# Tuning a nanobody against a putative endonuclease

The surface that the binder covered on its target, a putative endonuclease from Bacteroidota, was built around a β-strand. A neighboring strand, a helix and short loops completed it, setting hydrophobic side chains among charged ones.

Target sequence: MKEYYVYILKCKDGSYYTGITNDMDRRLWEHREGINVKCYTYRRRPVELVYFETFIDVNQAIAFEKQVKGGQEKESSYY

Starting nanobody (VHH): QVQLQESGGGLVQSGGSLRLSCAASRNIKHLPTVGWYRQAPGNQRELVASIKRTGFAEYVDSVKGRFTISRDIAENTVYLQMNSLNPEDTAVYYCKGEALVNGDLYSYWGKGTQVTVSS

Folding the sequences together gives this model.
């Protein structure tokens, strides 16, 4: 059974990135190492993990992620 | 360093109750999110309940209405009250704390406590 994390990174430029994952260690490593060059955080490294919350129910995690993003400055979706 | 110690496991008859404790070894300035996990022989460790830093609790469906997670902040202890136990609840139960320290996620596990439910 998987846990889900909703997390917030503070980027070098002072902006914030909100994400969701079922593997916080791997995802944080990917952000810090710049594995995905299309990710919002790639050009804004280093990043600092400043918040997280865990969930059993993926639907509650998604709802919380949307609530958090609605309360923050939004960014375009990059892939 | 923060250490977690589980206690309260044991042998109980089906329909019985146990109360597990997860005590932190030191005062924690930042309350962690705490989850109770269980692992039966041959299975992966699975989350059964968590209590968030805000005090809200979340449960998997198989334990809803039977298990209650709670936190005593003054004692640095998280409890799992387990009622209406059945043999499928037999497992080693672990607590896990997760906290943010200087921008990094730290996880700390207890050593586990055995719960055995006889028919």
């Amino acid at each position: 059974m998987k846990e889900y994390y909703v997390y917030i990174l503070k980027c070098k430029d002072g902006s914030y990135y909100t994400g969701i994952t079922n593997d916080m260690d791997r995802r944080l490593w990917e952000h810090r190492e710049g594995i995905n060059v299309k990710c919002y955080t790639y050009r804004r490294r280093p990043v600092e993990l400043v918040y997280f919350e865990t969930f059993i129910d993926v639907n509650q995690a998604i709802a919380f992620e949307k609530q958090v993003k609605g309360g923050q400055e939004k960014e375009s979706s990059y892939y | 360093q923060v250490q977690l110690q589980e206690s309260g496991g044991g042998l109980v008859q089906s329909g019985g109750s146990l109360r597990l404790s997860c005590a932190a070894s030191r005062n924690i300035k930042h309350l962690p999110t705490v989850g109770w996990y269980r692992q039966a022989p041959g299975n992966q460790r699975e989350l059964v309940a968590s209590i968030k830093r805000t005090g809200f609790a979340e449960y998997v469906d198989s334990v809803k209405g039977r298990f209650t997670i709670s936190r005593d902040i003054a004692e640095n202890t998280v409890y799992l009250q387990m009622n209406s136990l059945n043999p499928e609840d037999t497992a080693v139960y672990y607590c896990k704390g997760e906290a943010l320290v200087n921008g990094d996620l730290y996880s700390y596990w207890g050593k586990g406590t055995q719960v055995t439910v006889s028919s």

Residues are numbered sequentially along each chain, not by an antibody scheme. All structures and binding effects here, however believable, were computed and not measured.

At the start, the binder's CDR3 loop lay against the target's Leu49, Val50 and Phe52 and reached Met24 and Arg32 on the helix. CDR1 and CDR2 met the target between Glu53 and Asp57, while framework residues touched its Glu3 and Ile56. Each trial altered the current lead, the best design up to that point. Substitutions always refer to binder residues.

## Trial 1: Position 53

With leucine in place of Arg53, predicted binding appeared diminished. This CDR2 arginine had only grazed the target's Tyr51, Phe52 and Glu53, yet the variant could not be placed reliably on the target. Such light contacts did not explain the loss, and the starting design remained the current lead.

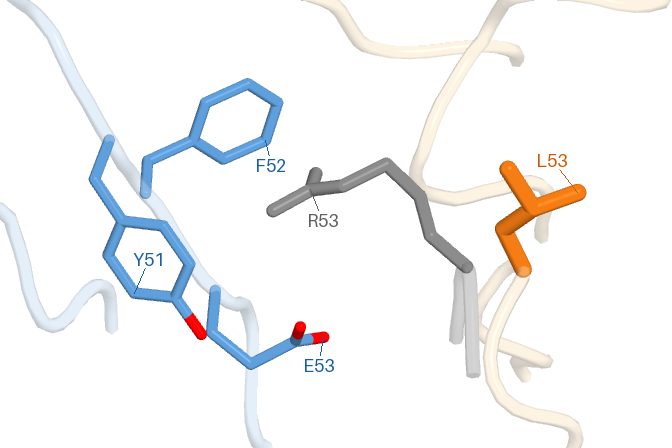
Leucine in place of Arg53, overlaid on the earlier pose near the target's Tyr51, Phe52 and Glu53, with the old side chain gray, the new one orange and target residues blue. Only one of the repeated predictions is pictured each time, with dashes for its possible hydrogen bonds; the text counts only contacts that most of the models share.

## Trial 2: Position 98

For arginine in place of Glu98, the prediction was flat. The CDR3 glutamate had sat near a like charge, the target's Glu3. Arginine removed that mismatch, kept the hydrogen bond to the target's Tyr5 and the packing on Tyr5 and Phe52, and formed a salt bridge with Asp25. Better charge pairing alone was evidently not enough, and the substitution was set aside.

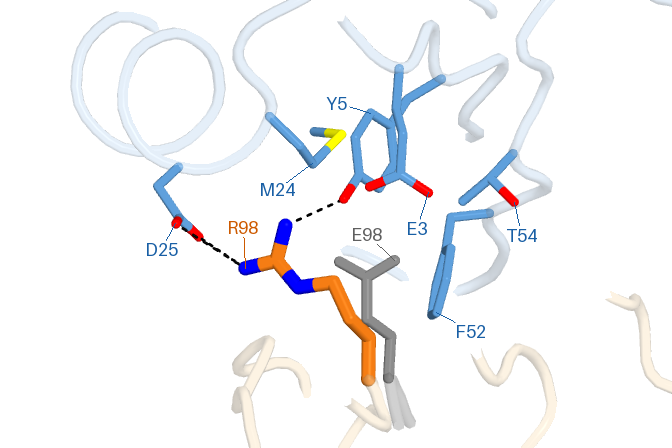
Arginine in place of Glu98, with the target's Glu3, Tyr5, Asp25 and Phe52.

## Trial 3: Positions 53 and 100

According to the model, leucine in place of Arg53 with phenylalanine in place of Leu100 decreased binding. Leu100, in CDR3, had rested on the target's Leu49, Val50 and Phe52, but the variant had no dependable pose. Since the position 53 substitution was unfavorable alone, phenylalanine could not be judged separately. Neither was kept.

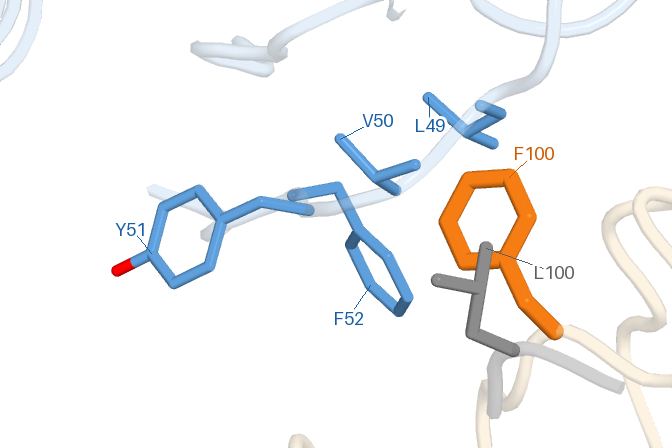
Phenylalanine in place of Leu100, overlaid on the earlier pose beside the target's Leu49, Val50, Tyr51 and Phe52.

## Trial 4: Positions 33 and 96

With alanine in place of Thr33 and arginine in place of Lys96, computed affinity held. The smaller CDR1 side chain gave up most of its contact with the target's Thr54, while arginine preserved the CDR3 salt bridge to the target's Glu3. The current lead stood.

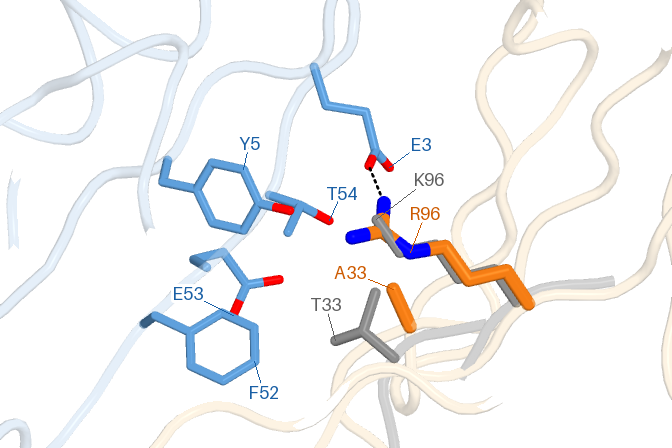
Arginine in place of Lys96 and alanine in place of Thr33, with the target's Glu3 and Thr54.

## Trial 5: Position 52

Arginine in place of Lys52 was modelled as an affinity-neutral change. The CDR2 lysine had leaned on the target's Glu53 and Phe55 and hydrogen-bonded to the backbone of its Thr54. Arginine conserved the charge, but the variant's pose was too uncertain to show whether those contacts survived. It was not adopted.

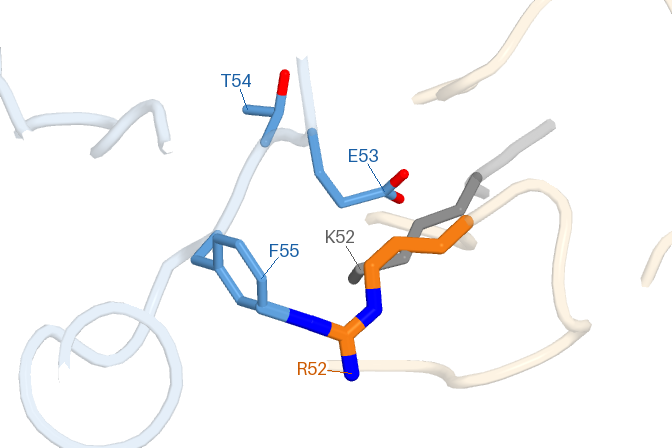
Arginine in place of Lys52, with the target's Glu53, Thr54 and Phe55.

## Trial 6: Positions 98 and 104

Given serine in place of Glu98 and tyrosine in place of Asp104, the binder was expected to bind about equally well. Serine still touched the target's Phe52, shedding both the repulsion from Glu3 and the contacts with Tyr5. Tyrosine, also in CDR3, traded a salt bridge with the target's Arg32 for packing against it. Gains and losses may have cancelled, and neither was retained.

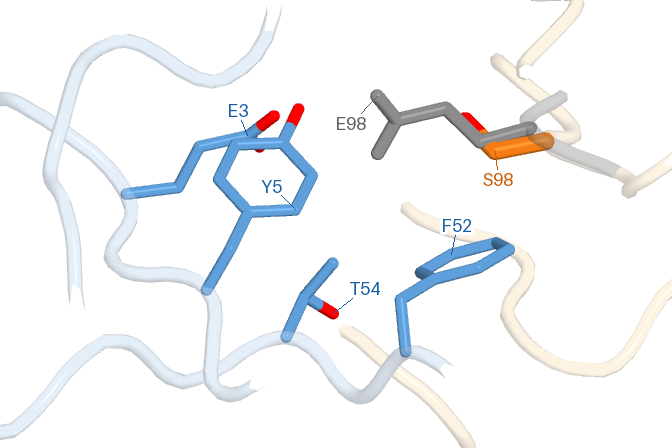
Serine in place of Glu98, with the target's Glu3, Tyr5 and Phe52.

## Trial 7: Position 104

In the presence of tryptophan in place of Asp104, predicted binding appeared unaffected. The salt bridge to the target's Arg32 again gave way to packing. Aromatic rings can lie favorably against arginine, which may have compensated for the missing charge. The current lead was unchanged.

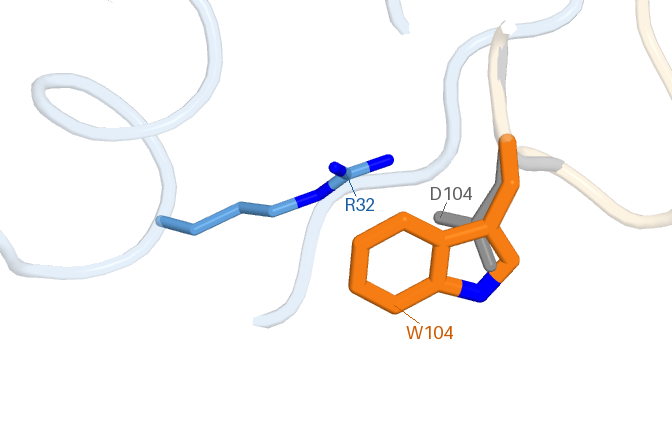
Tryptophan in place of Asp104, with the target's Arg32.

## Trial 8: Positions 53 and 100

For threonine in place of Arg53 with phenylalanine in place of Leu100, predicted binding was down. No trustworthy pose emerged, so the fate of the packing on the target's Leu49, Val50 and Phe52 was unknown. A small polar residue at 53 did not rescue the pairing with phenylalanine, and both were discarded.

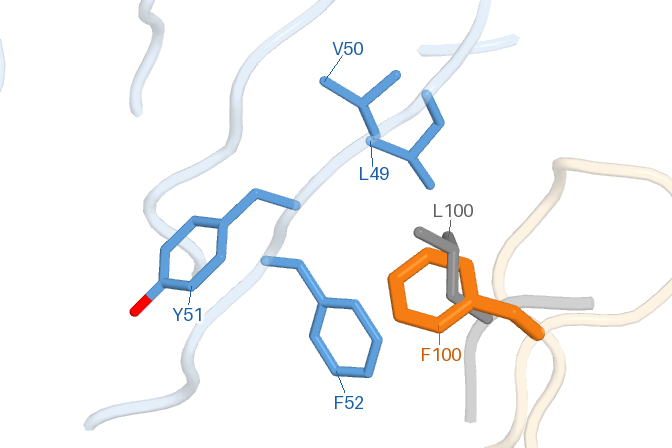
Phenylalanine in place of Leu100, superimposed on the earlier pose with the target's Leu49 through Phe52.

## Trial 9: Positions 33, 98, 100 and 105

According to the model, arginine in place of Thr33, histidine in place of Glu98, proline in place of Leu100 and tyrosine in place of Leu105 together decreased binding. All four original residues had touched the target, the three in CDR3 converging on its Phe52. The variant's placement was unreliable. Proline might have distorted the loop, but no single cause could be assigned, and the set was dropped.

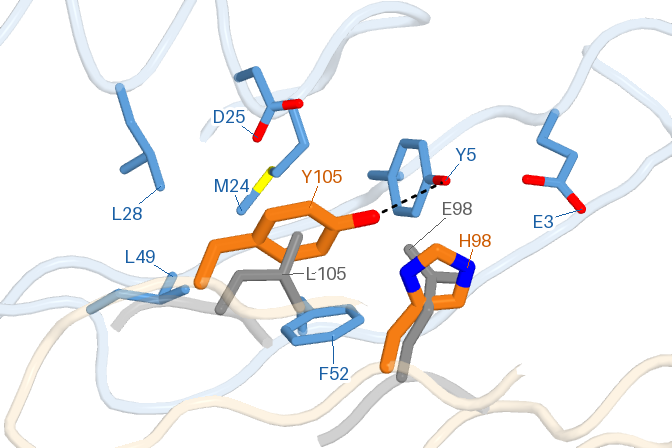
Tyrosine in place of Leu105 and histidine in place of Glu98, with the target's Glu3, Tyr5, Met24 and Phe52.

## Trial 10: Position 100

As a result of isoleucine in place of Leu100, computed affinity increased greatly. Isoleucine kept the packing on the target's Leu49, Val50 and Phe52 and added Tyr51. The binder's Gly103 also gained a backbone-to-backbone hydrogen bond with the target's Leu49.

The two side chains are isomers, so the gain probably came from shape. Isoleucine branches next to the backbone and favors extended conformations, which may have seated CDR3 more closely along the strand. This variant became the current lead.

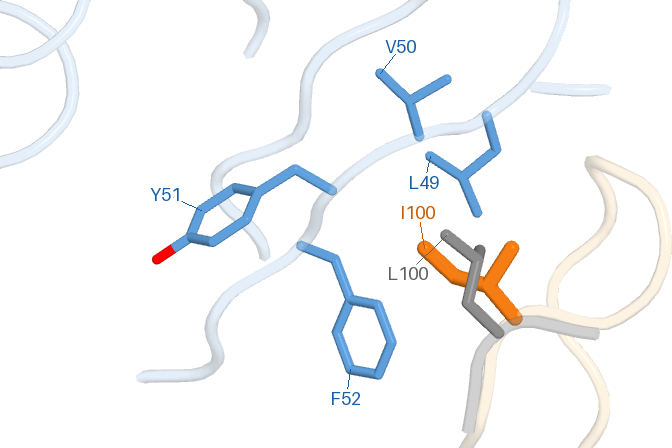
Isoleucine in place of Leu100, with the target's Leu49, Val50, Tyr51 and Phe52.

## Trial 11: Positions 53 and 105

Lysine in place of Arg53 with threonine in place of Leu105 was predicted to be strongly affinity-reducing. Leu105 had covered the target's Met24 and Phe52, a hydrophobic patch that a shorter, more polar residue would plausibly fill less well. Lysine preserved the charge at 53 but not arginine's shape. Without a credible pose the effects could not be separated, and neither was kept.

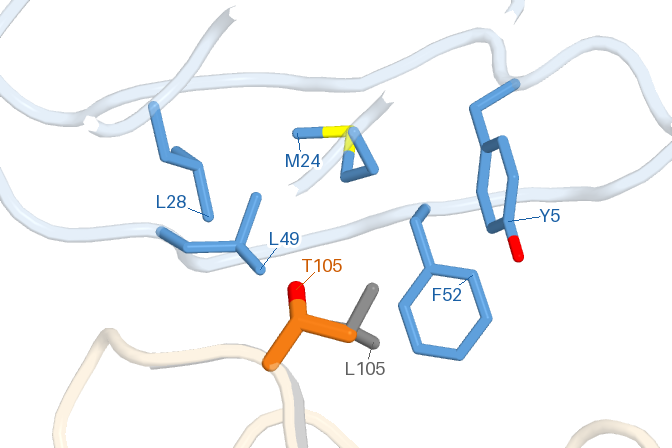
Threonine in place of Leu105, overlaid on the earlier pose near the target's Met24, Leu49 and Phe52.

## Trial 12: Positions 50, 56, 99 and 104

Given threonine in place of Ser50, serine in place of Phe56, proline in place of Ala99 and leucine in place of Asp104, the binder was expected to bind worse. In CDR2, position 50 shifted its faint contact from the target's Ile56 to Thr54, and position 56 stopped brushing Gln60. In CDR3, proline lost a light touch on the target's Phe52, and leucine scarcely reached Arg32.

The binder's Glu98 also drew away from the target's Tyr5 and Glu3. New packing by the binder's Val60 and Leu105 apparently did not offset the losses, and the current lead stood.

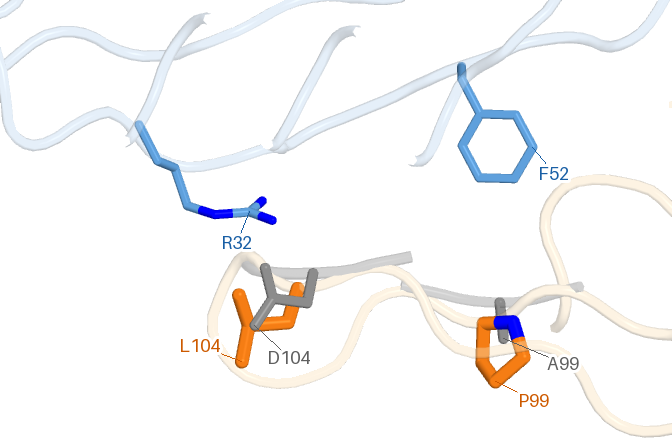
Leucine in place of Asp104 and proline in place of Ala99, with the target's Arg32 and Phe52.

## Trial 13: Positions 53 and 104

With leucine in place of Arg53 and glutamate in place of Asp104, predicted binding appeared sharply diminished. Glutamate retained the charge that had paired with the target's Arg32, but the pose was too doubtful to confirm a salt bridge. Leucine at 53 had already been unfavorable alone, so glutamate's share was unknown. Both were rejected.

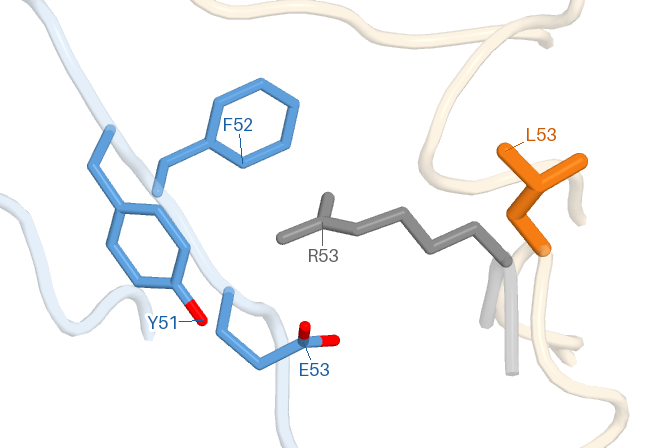
Leucine in place of Arg53, superimposed on the earlier pose with the target's Tyr51, Phe52 and Glu53.

## Trial 14: Positions 32 and 58

For alanine in place of Pro32 with glutamine in place of Glu58, predicted binding was up. The CDR1 proline had made no lasting contact, whereas alanine settled against the target's Phe52. In CDR2, glutamine kept the packing on the target's Phe55 and Ile56 and the hydrogen bond to the Ile56 backbone, and added another to the backbone of its Thr54.

Unlike a carboxylate, an amide can donate as well as accept hydrogen bonds, which may have suited this exposed backbone. Either substitution could have contributed, and both entered the current lead.

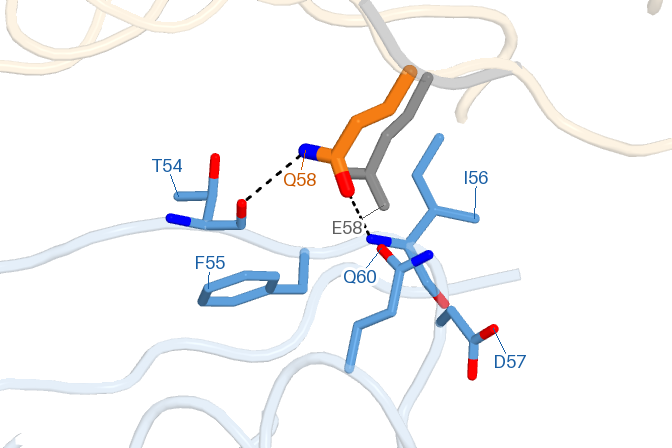
Glutamine in place of Glu58, with the target's Thr54, Phe55 and Ile56.

## Trial 15: Positions 98 and 105

According to the model, lysine in place of Glu98 with phenylalanine in place of Leu105 increased binding. Lysine turned the repulsion from the target's Glu3 into a salt bridge while preserving the contacts with Tyr5 and Phe52. Phenylalanine spread beyond the target's Met24 and Phe52 to Tyr5 and Leu49, and the binder's framework Tyr37 gained packing on the target's Glu3.

Broader hydrophobic cover and matched charge were both plausible causes, although arginine at 98 had earlier shown that a positive charge did not guarantee a gain. The pair was carried forward.

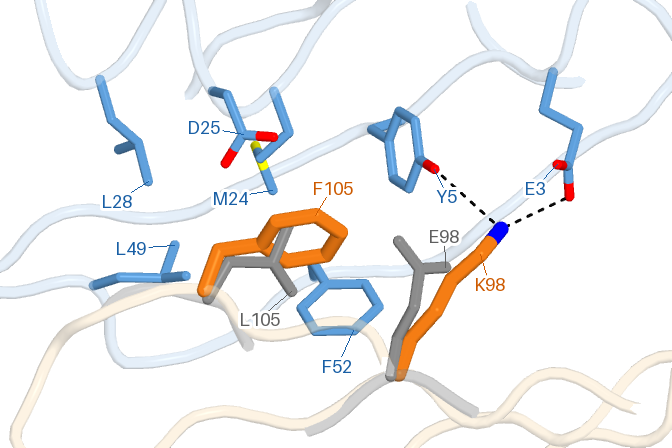
Phenylalanine in place of Leu105 and lysine in place of Glu98, with the target's Glu3, Tyr5, Met24, Leu49 and Phe52.

## Trial 16: Positions 33, 58, 59 and 98

As a result of aspartate in place of Thr33, arginine in place of Gln58, glutamine in place of Tyr59 and threonine in place of Lys98, computed affinity decreased. Aspartate exchanged packing on the target's Thr54 for a hydrogen bond. Arginine still bonded to that residue's backbone, but positions 58 and 59 both lost touch with the target's Ile56.

Threonine at 98 retained only the target's Phe52. The binder's Lys96 took over the polar bonds to the target's Glu3 and Tyr5, while the binder's Leu47 left Glu3. With those bonds replaced, thinner packing seemed the likelier cost. None of the four was kept.

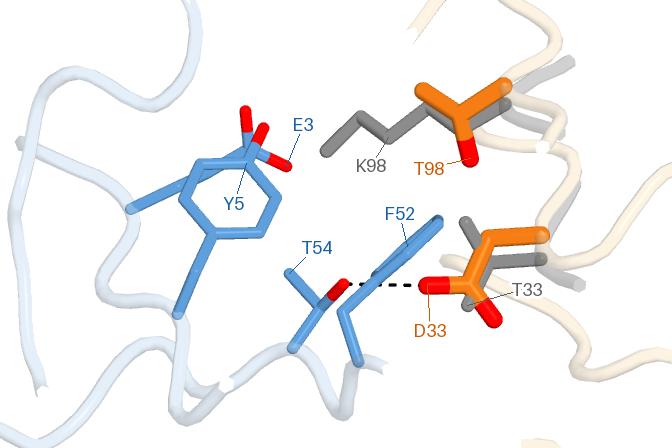
Threonine in place of Lys98 and aspartate in place of Thr33, with the target's Glu3, Tyr5, Phe52 and Thr54.

## Trial 17: Positions 33, 52, 54 and 102

Valine in place of Thr33, asparagine in place of Lys52, glycine in place of Thr54 and arginine in place of Asn102 were together modelled as affinity-enhancing. Valine, a nonpolar counterpart of threonine, maintained the packing on the target's Thr54. Asparagine stayed against the target's Glu53, with a hydrogen bond replacing the salt bridge that lysine had made in the current lead. The binder's Val60 gained packing on the target's Ile56.

Binder positions 54 and 102 made no persistent contact before or after, and the contacts did not single out a cause. All four substitutions were retained.

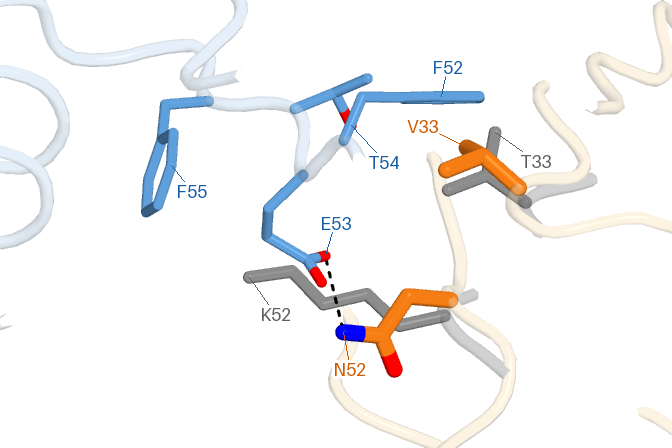
Asparagine in place of Lys52 and valine in place of Thr33, with the target's Glu53 and Thr54.

## What the target favored

The variant from trial 17 was the best overall, with a confidently modelled interface and far stronger predicted binding than the starting design.

Final nanobody: QVQLQESGGGLVQSGGSLRLSCAASRNIKHLAVVGWYRQAPGNQRELVASINRGGFAQYVDSVKGRFTISRDIAENTVYLQMNSLNPEDTAVYYCKGKAIVRGDFYSYWGKGTQVTVSS

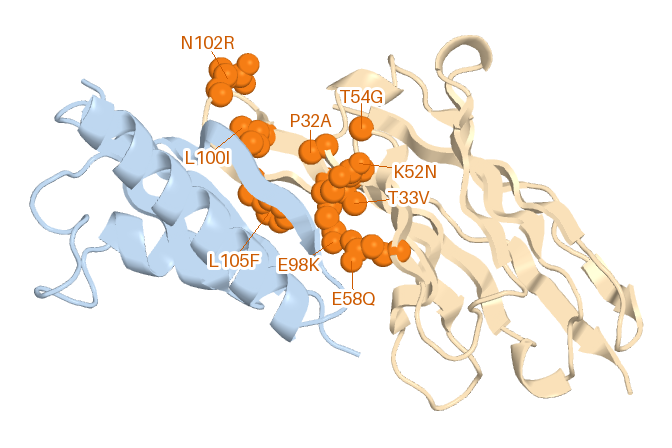
The final complex, with the target pale blue, the binder pale orange and side chains that differ from the start as orange spheres.

The predictions favored hydrophobic cover around the target's Phe52. Isoleucine at binder position 100 gave the only gain isolated to one substitution, accompanied by a backbone bond from the binder's Gly103 to the target's Leu49. An aromatic Phe105 and a small Ala32 completed the binder's cover, while its Val33 met the target's Thr54 and its Leu47 and Val60 met Ile56.

Around this core, the preferred design placed a positive Lys98 and the hydroxyl of Tyr37 against the target's Glu3. Neutral amides at binder positions 52 and 58 bonded to the target's Glu53 and strand backbone, respectively. Opposite the target's Arg32, binder position 104 accepted either aspartate or an aromatic ring. Apart from isoleucine, the adopted substitutions were supported only in combination.

The predictions argued against replacing the binder's Arg53, since every variant lacking it fared worse despite its sparse contacts. More tentatively, they disfavored proline at 99 or 100, a small polar residue at 105, and combinations that thinned the packing on the target's Tyr5 and Ile56.